Scientist: The target is a bacterial transcriptional regulator of the BadM/Rrf2 family.

Target sequence: MRLGNTTKYAFESLAYLIRSHARDEWAQIADIAAASGIPRKYLEQVLLDLKTGGILESKKGQGGGYRLSRSPDEISIGQVLGAIQGELLPLPEWLEDEGAAFSTDSGLGDVVRQARDTVKRLFEQTSIEVLVCRPNSWV

Starting nanobody, numbered sequentially along the chain: QWQLVESGGGLVQAGGSLRLSCTASGFTISKFMFGWYRQTAGNEREWVAFIQTRGNALYADSVKGRFTISRDNAKNTVYLQMNSLKPEDTAVYYCAAKTVAEERPSWGQGTPVTVSS

In silico complex, binder last:
């Protein structure tokens, strides 16, 4: 799994959008860019990818911008990662089906699949609420 | 008036169990994330467990497998089930809550827990 700068920008944008959602406000791209420091060109593409993935909705014209399509507790980290990167943990080709290069007597494929599924489940079960909450920073 | 009130603390032998409660009054907890924290004399508060609005939980490594955080929105209460208690778990336990809109959590007054050897 590789989480590049596009993923970082997506999470930074979403942290802003969670707060604007709480105020029932549309967020303009200029305001997101100013608050996050993300270069505008990259931000435009990130917001479009999140919209295409169903995470955001947009409204054109005056008073428009972007907002979350639903409550933050209904949006998972896994859904965001899917919208930005697609499949996070593709299995290596040598672990695919009966054509695998190593013996089917090995338990390695089962361990790798179980690990991948565990990480996917964690991301799917974790809402984007964590982007604006750091338990250790509450003290 | 907003309040969080912890209860269920006390004295227990090592290996025993306690269930702490954090009951909210003056607000409904459905949109609140909650954390349990603990503090020993002369030290900073230490994070123990955290629960999101939909019930997903995170734990400090020191309590994984022994402690379970849960929520009951109908009773306006968050729980910390503490099993296999150790003397090292002796502390004053606090609950804290916030929404995504707030920058600072609201804190309870704390409930003391003593685990005797």
């Amino acid at each position: 799994m590789r989480l590049g700068n596009t993923t970082k920008y997506a999470f930074e944008s979403l942290a802003y959008l969670i707060r604007s959602h709480a105020r029932d406000e549309w967020a303009q791209i200029a305001d997101i860019a100013a608050a996050s420091g993300i270069p505008r060109k990259y931000l435009e593409q990130v917001l479009l990818d999140l919209k295409t993935g169903g995470i955001l909705e947009s409204k054109k014209g005056q008073g428009g911008g972007y907002r979350l399509s639903r409550s933050p507790d209904e949006i998972s980290i896994g859904q965001v990662l899917g919208a930005i990167q697609g499949e996070l943990l593709p299995l290596p080709e040598w672990l695919e089906d009966e054509g695998a290069a190593f013996s089917t007597d090995s338990g390695l494929g089962d361990v790798v699949r179980q690990a991948r599924d565990t990480v996917k489940r964690l991301f799917e079960q974790t809402s984007i609420e964590v982007l604006v909450c750091r338990p250790n920073s509450w003290v | 008036q907003w309040q969080l009130v912890e209860s269920g603390g006390g004295l227990v032998q090592a290996g025993g169990s306690l269930r702490l409660s954090c009951t909210a009054s003056g607000f409904t907890i459905s949109k609140f994330m909650f954390g349990w924290y603990r503090q020993t004399a002369g030290n900073e508060r230490e994070w123990v467990a955290f629960i999101q609005t939909r019930g997903n939980a995170l734990y400090a490594d020191s309590v994984k497998g022994r402690f379970t955080i849960s929520r009951d929105n109908a009773k306006n209460t968050v729980y910390l089930q503490m099993n296999s208690l150790k003397p090292e778990d002796t502390a004053v336990y606090y609950c804290a809550a916030k929404t995504v809109a707030e920058e600072r959590p609201s804190w309870g007054q704390g409930t003391p827990v003593t685990v005797s050897s």

Colleague: All the structures and binding effects we discuss are predicted rather than measured.

Scientist: What does M33->I do in the nanobody's CDR1?

Colleague: Predicted affinity is far higher, and this becomes the reference, our best design so far. The starting nanobody cannot be placed reliably on the target, whereas the mutant settles with I33 against target C133 and W138. A compact, branched hydrophobic side chain may suit that patch better than flexible methionine.

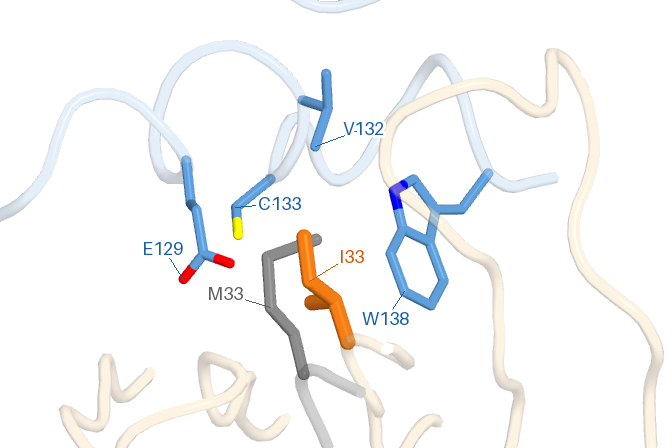
M33->I is shown with the old side chain in gray, the new one in orange, and target E129, V132, C133 and W138 in blue. In every panel, a dashed line is a polar contact in that particular model; the discussion ignores those that don't recur across predictions.

Scientist: Keeping I33, what about F50->Y in CDR2?

Colleague: It scores far below the reference. F50 lies against target C133, R134, P135 and W138, but tyrosine leaves no dependable binding arrangement. Its added hydroxyl may be hard to accommodate there.

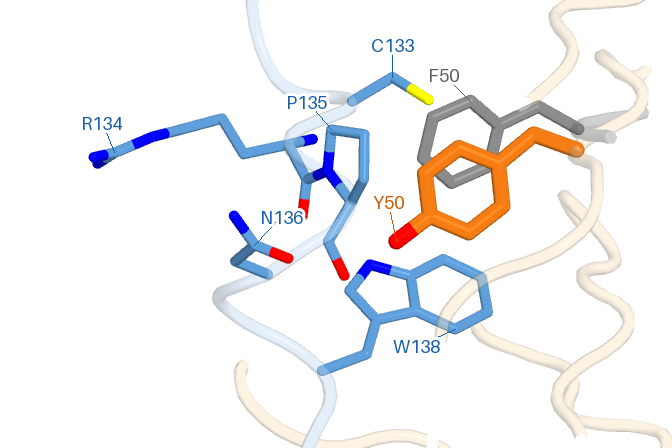
F50->Y is shown with target C133, R134, P135 and W138.

Scientist: And A97->I in CDR3?

Colleague: That is predicted to impair binding severely. Alanine only grazes target W138, and with isoleucine the nanobody's placement becomes uncertain. There may be little room for a larger side chain.

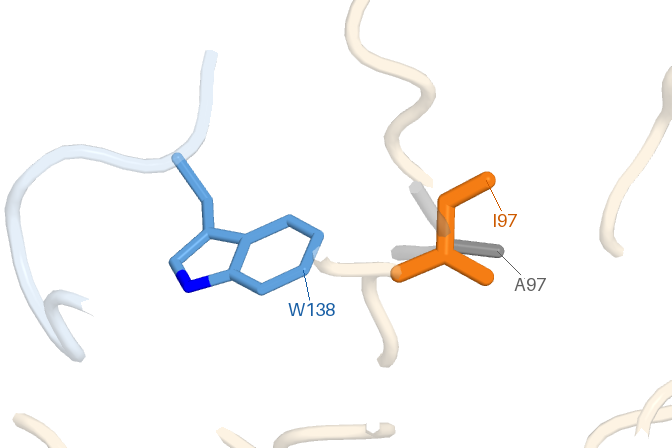
A97->I appears beside target W138.

Scientist: How does R54->Y fare in CDR2?

Colleague: Predicted affinity decreases. Arginine rests against target D73. Tyrosine instead hydrogen-bonds to the backbone of target Q125 and S127 and contacts T126 and S127, while binder I33 reaches target E129. These gains apparently fail to compensate for removing a positive charge beside acidic D73.

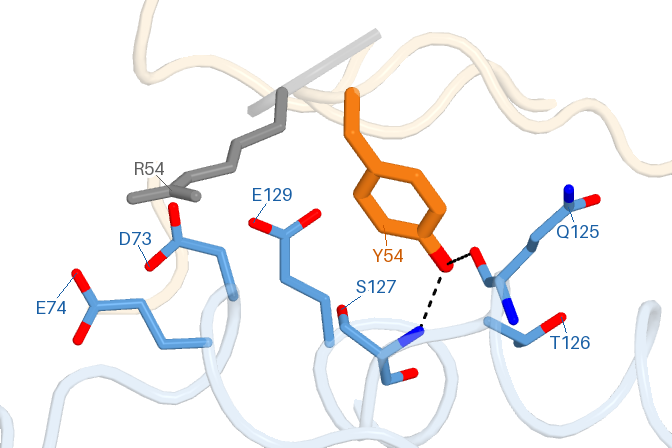
R54->Y is drawn with target D73, Q125, T126, S127 and E129.

Scientist: What happens with F50->E?

Colleague: It is computed to be strongly unfavorable. The ring that met target C133, R134, P135 and W138 is gone, and no reliable complex emerges. A carboxylate is probably a poor match for this largely nonpolar patch.

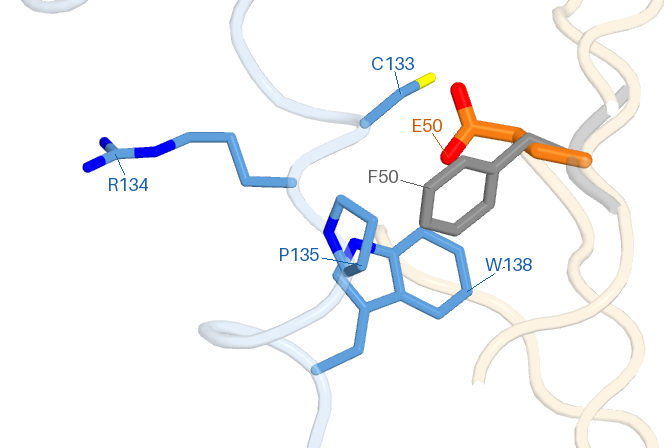
F50->E is overlaid on the reference pose, with target C133, R134, P135 and W138.

Scientist: And the shorter acid, F50->D?

Colleague: Predicted affinity is lower than the reference's, though the drop is less severe. Aspartate trades the ring's packing for a salt bridge with target R134. Binder W47 gains contact with R134 and binder W107 with target W138, while binder K98 hydrogen-bonds to the target's V132 backbone. However, binder I33 loses W138, and binder Y37 loses its hydrogen bond to the target's P135 backbone and its contact with V139. The charge pair seems insufficient to replace the ring.

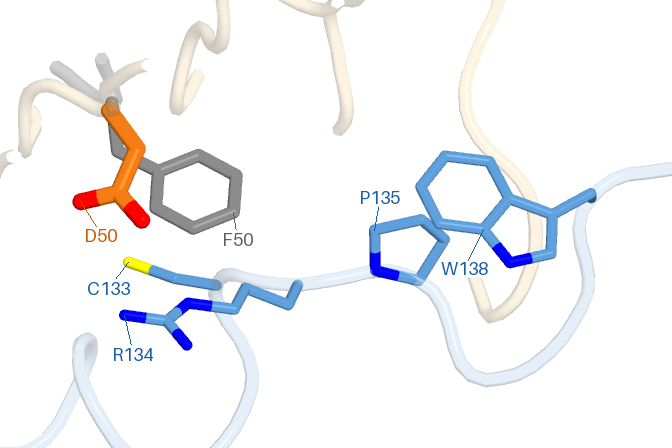
F50->D appears with target C133, R134, P135 and W138.

Scientist: What does T53->V do in CDR2?

Colleague: It scores below the reference. Threonine hydrogen-bonds to target E129 through both backbone and side chain. Valine, similar in shape but lacking the hydroxyl, keeps only the packing. Binder I33 and R45 gain contacts with target E129 and V139, respectively, but the lost bonds appear to matter more.

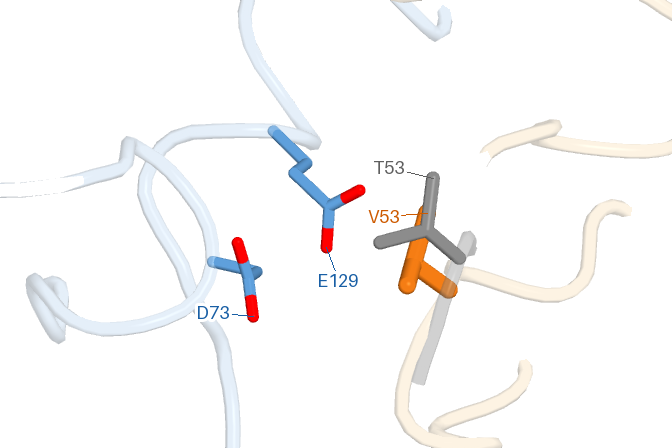
T53->V is shown with target D73 and E129.

Scientist: This step combines F34->V in CDR1, Q52->Y in CDR2 and A101->D in CDR3. How does it compare?

Colleague: The combination is predicted to impair binding. Binder position 34 skims target W138 either way. Q52 only brushes the target, whereas Y52 lies against E129 and V130 and hydrogen-bonds to the C133 backbone. Binder D101 engages target A22 more closely. Despite further gains elsewhere, binder F50 loses target C133. The contacts don't clearly explain the decline, and no mutation can be singled out.

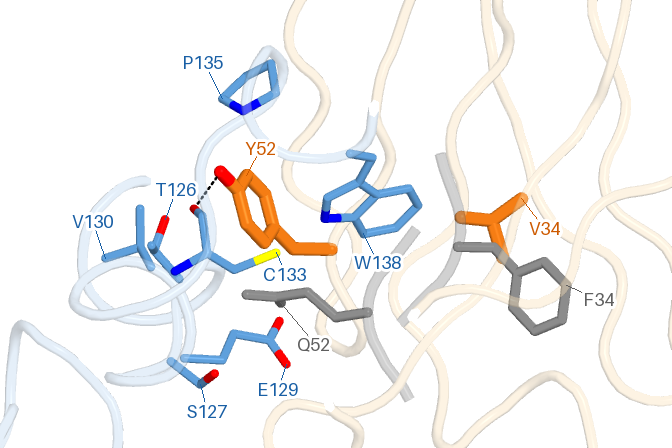
Q52->Y and F34->V are drawn with target E129, V130, C133 and W138.

Scientist: What about F50->L?

Colleague: Predicted affinity decreases sharply, and the nanobody has no trustworthy placement. Leucine is hydrophobic too, so phenylalanine's fit against target P135, W138 and their neighbors probably depends on its broad, flat shape.

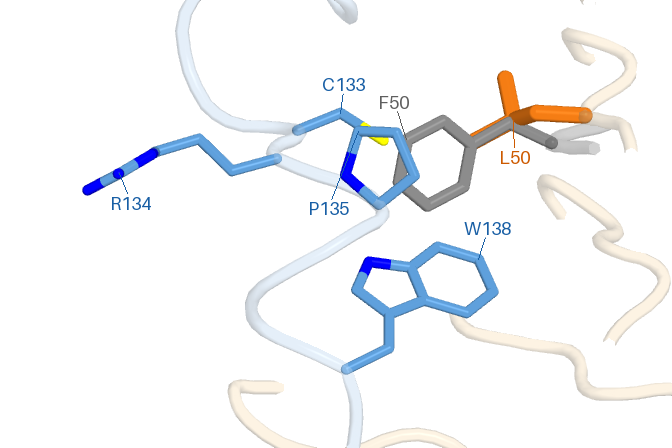
F50->L is shown with target C133, R134, P135 and W138.

Scientist: And A101->S in CDR3?

Colleague: Predicted affinity is essentially unchanged. Serine sits against target A22, which alanine hardly reaches, but the closer contact brings no evident benefit. The reference keeps alanine.

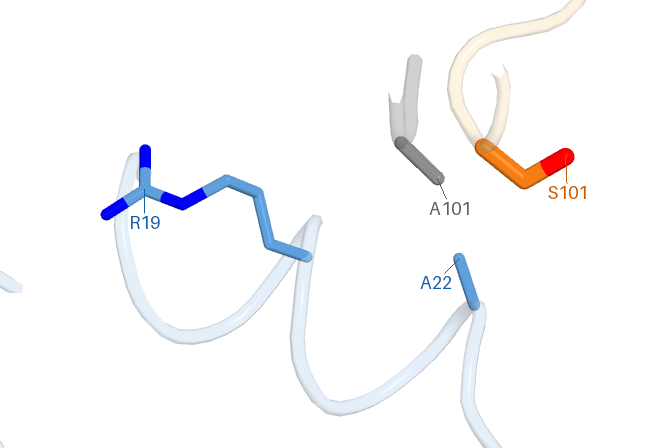
A101->S appears with target R19 and A22.

Scientist: How does T53->N do?

Colleague: It scores far below the reference, with no credible binding arrangement. Asparagine can form hydrogen bonds, but its longer amide may not reproduce threonine's geometry against target E129.

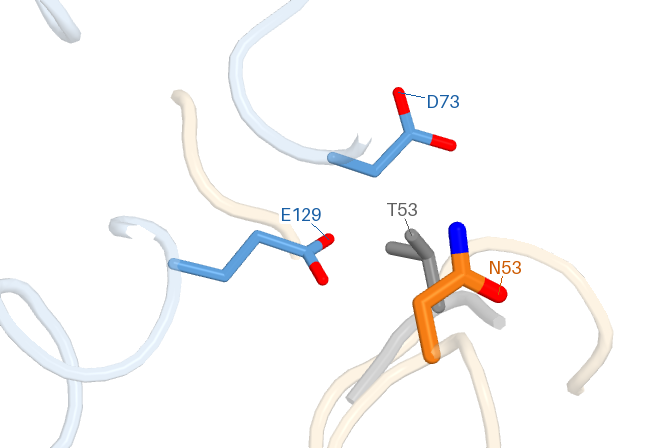
T53->N is drawn with target D73 and E129.

Scientist: Suppose I33->N in CDR1 comes with Q52->V and N56->Q in CDR2?

Colleague: Together they are computed to be highly unfavorable, and the complex becomes uncertain. In the reference, Q52 contacts the target lightly, as does N56 at target Q125 and T126. Making position 33 polar beside target C133 and W138 is a plausible cause, though this step doesn't isolate it.

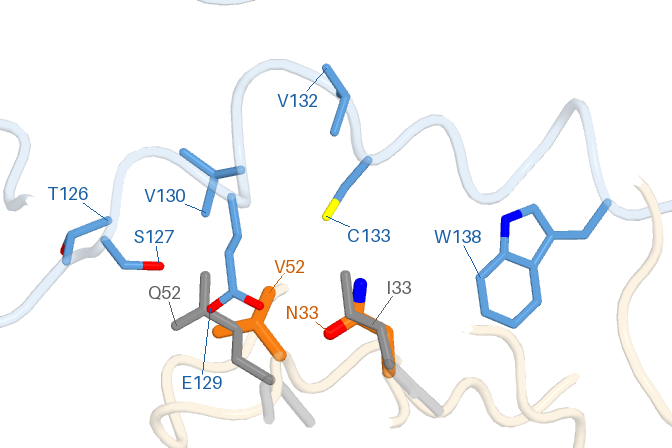
Q52->V and I33->N are shown with target E129, V130, C133 and W138.

Scientist: What about N56->G, with A97->L and R104->G in CDR3?

Colleague: Predicted affinity is much lower, again without a reliable placement. Binder N56 and A97 had only glancing contacts, and R104 had no consistent one. Crowding at 97 would agree with the isoleucine result, but the glycines could also loosen the loops.

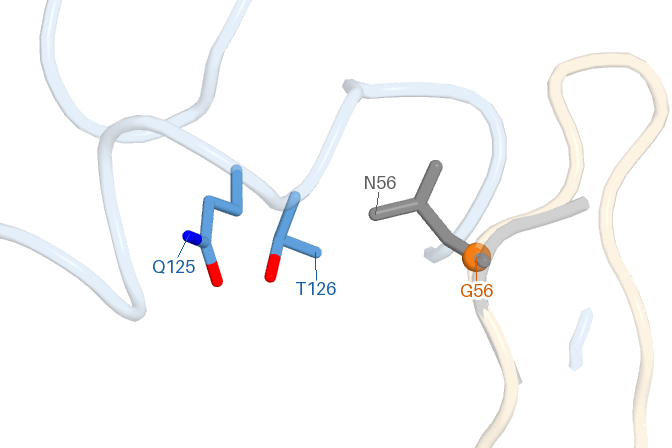
N56->G is overlaid on the reference pose beside target Q125 and T126.

Scientist: And R54->S alone?

Colleague: It is predicted to impair binding. Serine gives up arginine's contact with target D73 and merely grazes E129. Like the tyrosine result, this suggests that a long, positive side chain is useful here.

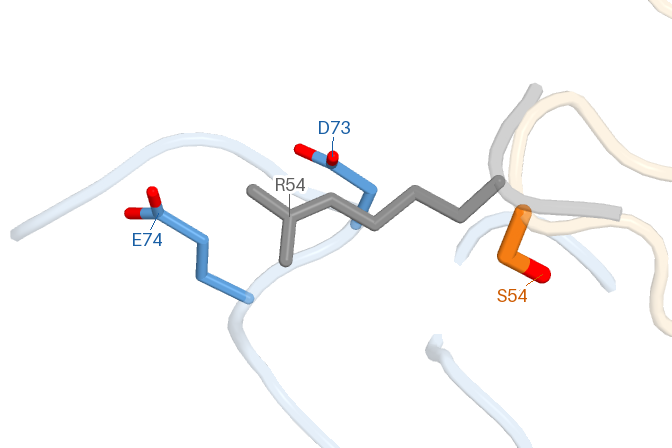
R54->S appears with target D73 and E74.

Scientist: How do T53->S, R54->K and N56->T fare together in CDR2?

Colleague: Predicted affinity increases, and all three mutations join I33 in the new reference. S53 preserves the backbone and side-chain hydrogen bonds to target E129, and K54 stays against target D73. Where asparagine made only light contact, T56 hydrogen-bonds to the target's Q125 backbone and rests on T126. Binder I33 also gains target E129. The set seems to preserve useful chemistry while adding contacts, but the credit can't be divided.

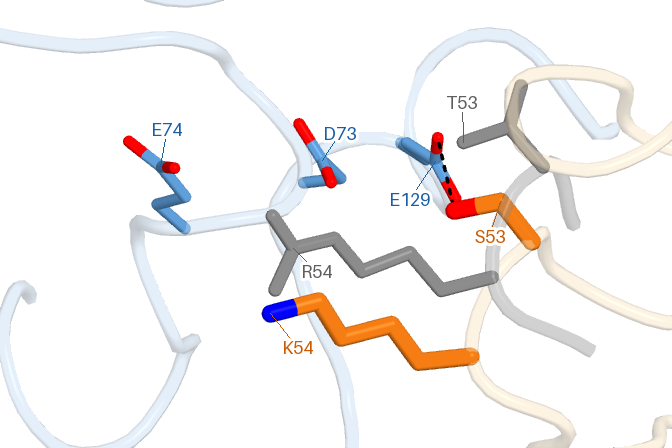
R54->K and T53->S are drawn with target D73, E74 and E129.

Scientist: From that reference, what does Q52->L do?

Colleague: It is predicted to improve binding and is carried forward. Glutamine here hydrogen-bonds to the target's S127 backbone and touches V130. Leucine gives up that bond and lies against both E129 and V130. Binder T56 adds a hydrogen bond to target T126, and binder V100 meets target P72. Leucine plausibly suits the nonpolar surface formed by V130 and the carbon stem of E129.

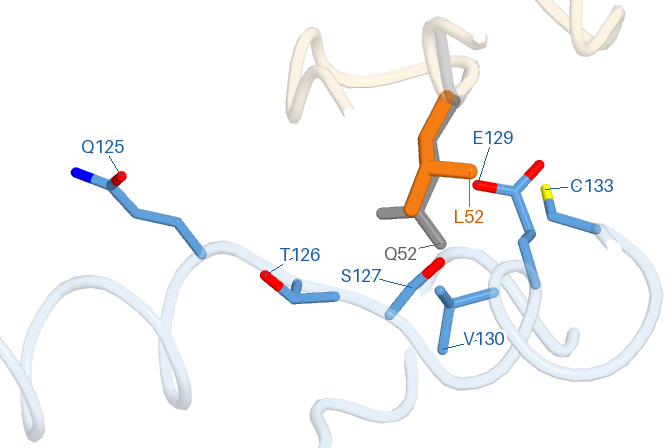
Q52->L is shown with target T126, S127, E129 and V130.

Scientist: What follows from I33->M, L52->G and T56->S together?

Colleague: The variant scores far below the updated reference and cannot be positioned with confidence. The mutations replace side chains that contact target E129, V130, W138 and T126. Methionine's return echoes the starting design, and glycine removes leucine's packing surface, but their separate costs here are unknown.

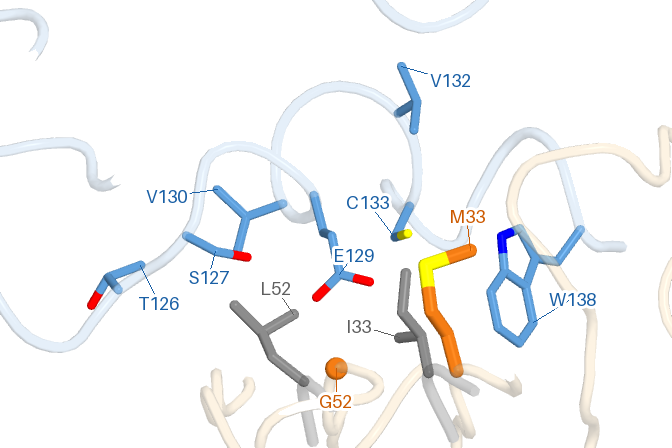
I33->M and L52->G appear with target E129, V130, C133 and W138.

Scientist: And P105->R in CDR3?

Colleague: It is computed to be very unfavorable. Arginine contacts target W138 as proline does, and binder I33 regains target C133. However, binder Y37 loses its packing against target P135 and V139, and binder K54 loses target D73. Proline's rigidity may hold CDR3 in a shape that supports the wider interface.

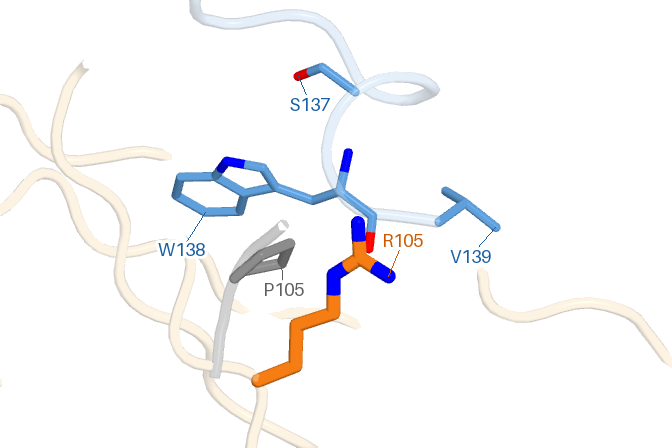
P105->R is shown with target S137, W138 and V139, with the old binder overlaid on the new pose.

Scientist: Which design is best overall?

Colleague: The one carrying M33->I, Q52->L, T53->S, R54->K and N56->T. Its predicted affinity is far higher than the starting nanobody's, and its interface is modelled with confidence.

Final sequence: QWQLVESGGGLVQAGGSLRLSCTASGFTISKFIFGWYRQTAGNEREWVAFILSKGTALYADSVKGRFTISRDNAKNTVYLQMNSLKPEDTAVYYCAAKTVAEERPSWGQGTPVTVSS

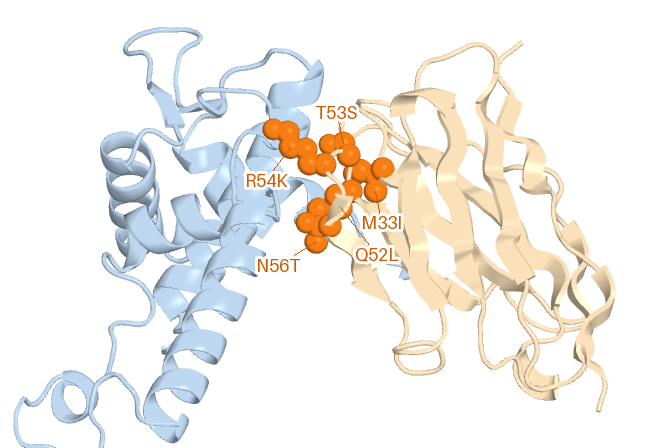
The final complex shows the target in pale blue and the binder in pale orange, with side chains that differ from the start as orange spheres.

Scientist: So what does this target want from a binder?

Colleague: The predictions favor closely fitted hydrophobic packing around the target's C-terminal stretch, especially P135 and W138. On the binder, that means branched isoleucine at 33, phenylalanine's plain aromatic ring at 50 and proline at 105. Framework residues Y37, W47 and W107 extend this surface, while CDR3's A96 and K98 also meet target W138. Nearby, nonpolar L52 covers target E129 and V130, and binder V100 contacts target I18, P72, E129 and V132.

Around that packing, they favor a small hydroxyl side chain at 53 to hydrogen-bond with target E129, and a long, positive one at 54 beside target D73, which also forms a salt bridge with binder K31. Threonine at 56 bonds to target Q125 and T126, although its benefit is never isolated.

They disfavor methionine at 33, tyrosine, leucine or an acid at 50, valine or asparagine at 53, loss of the charge at 54, bulk at 97 and arginine at 105. In these models, extra contacts don't compensate for disturbing the central packing or the polar interactions beside it.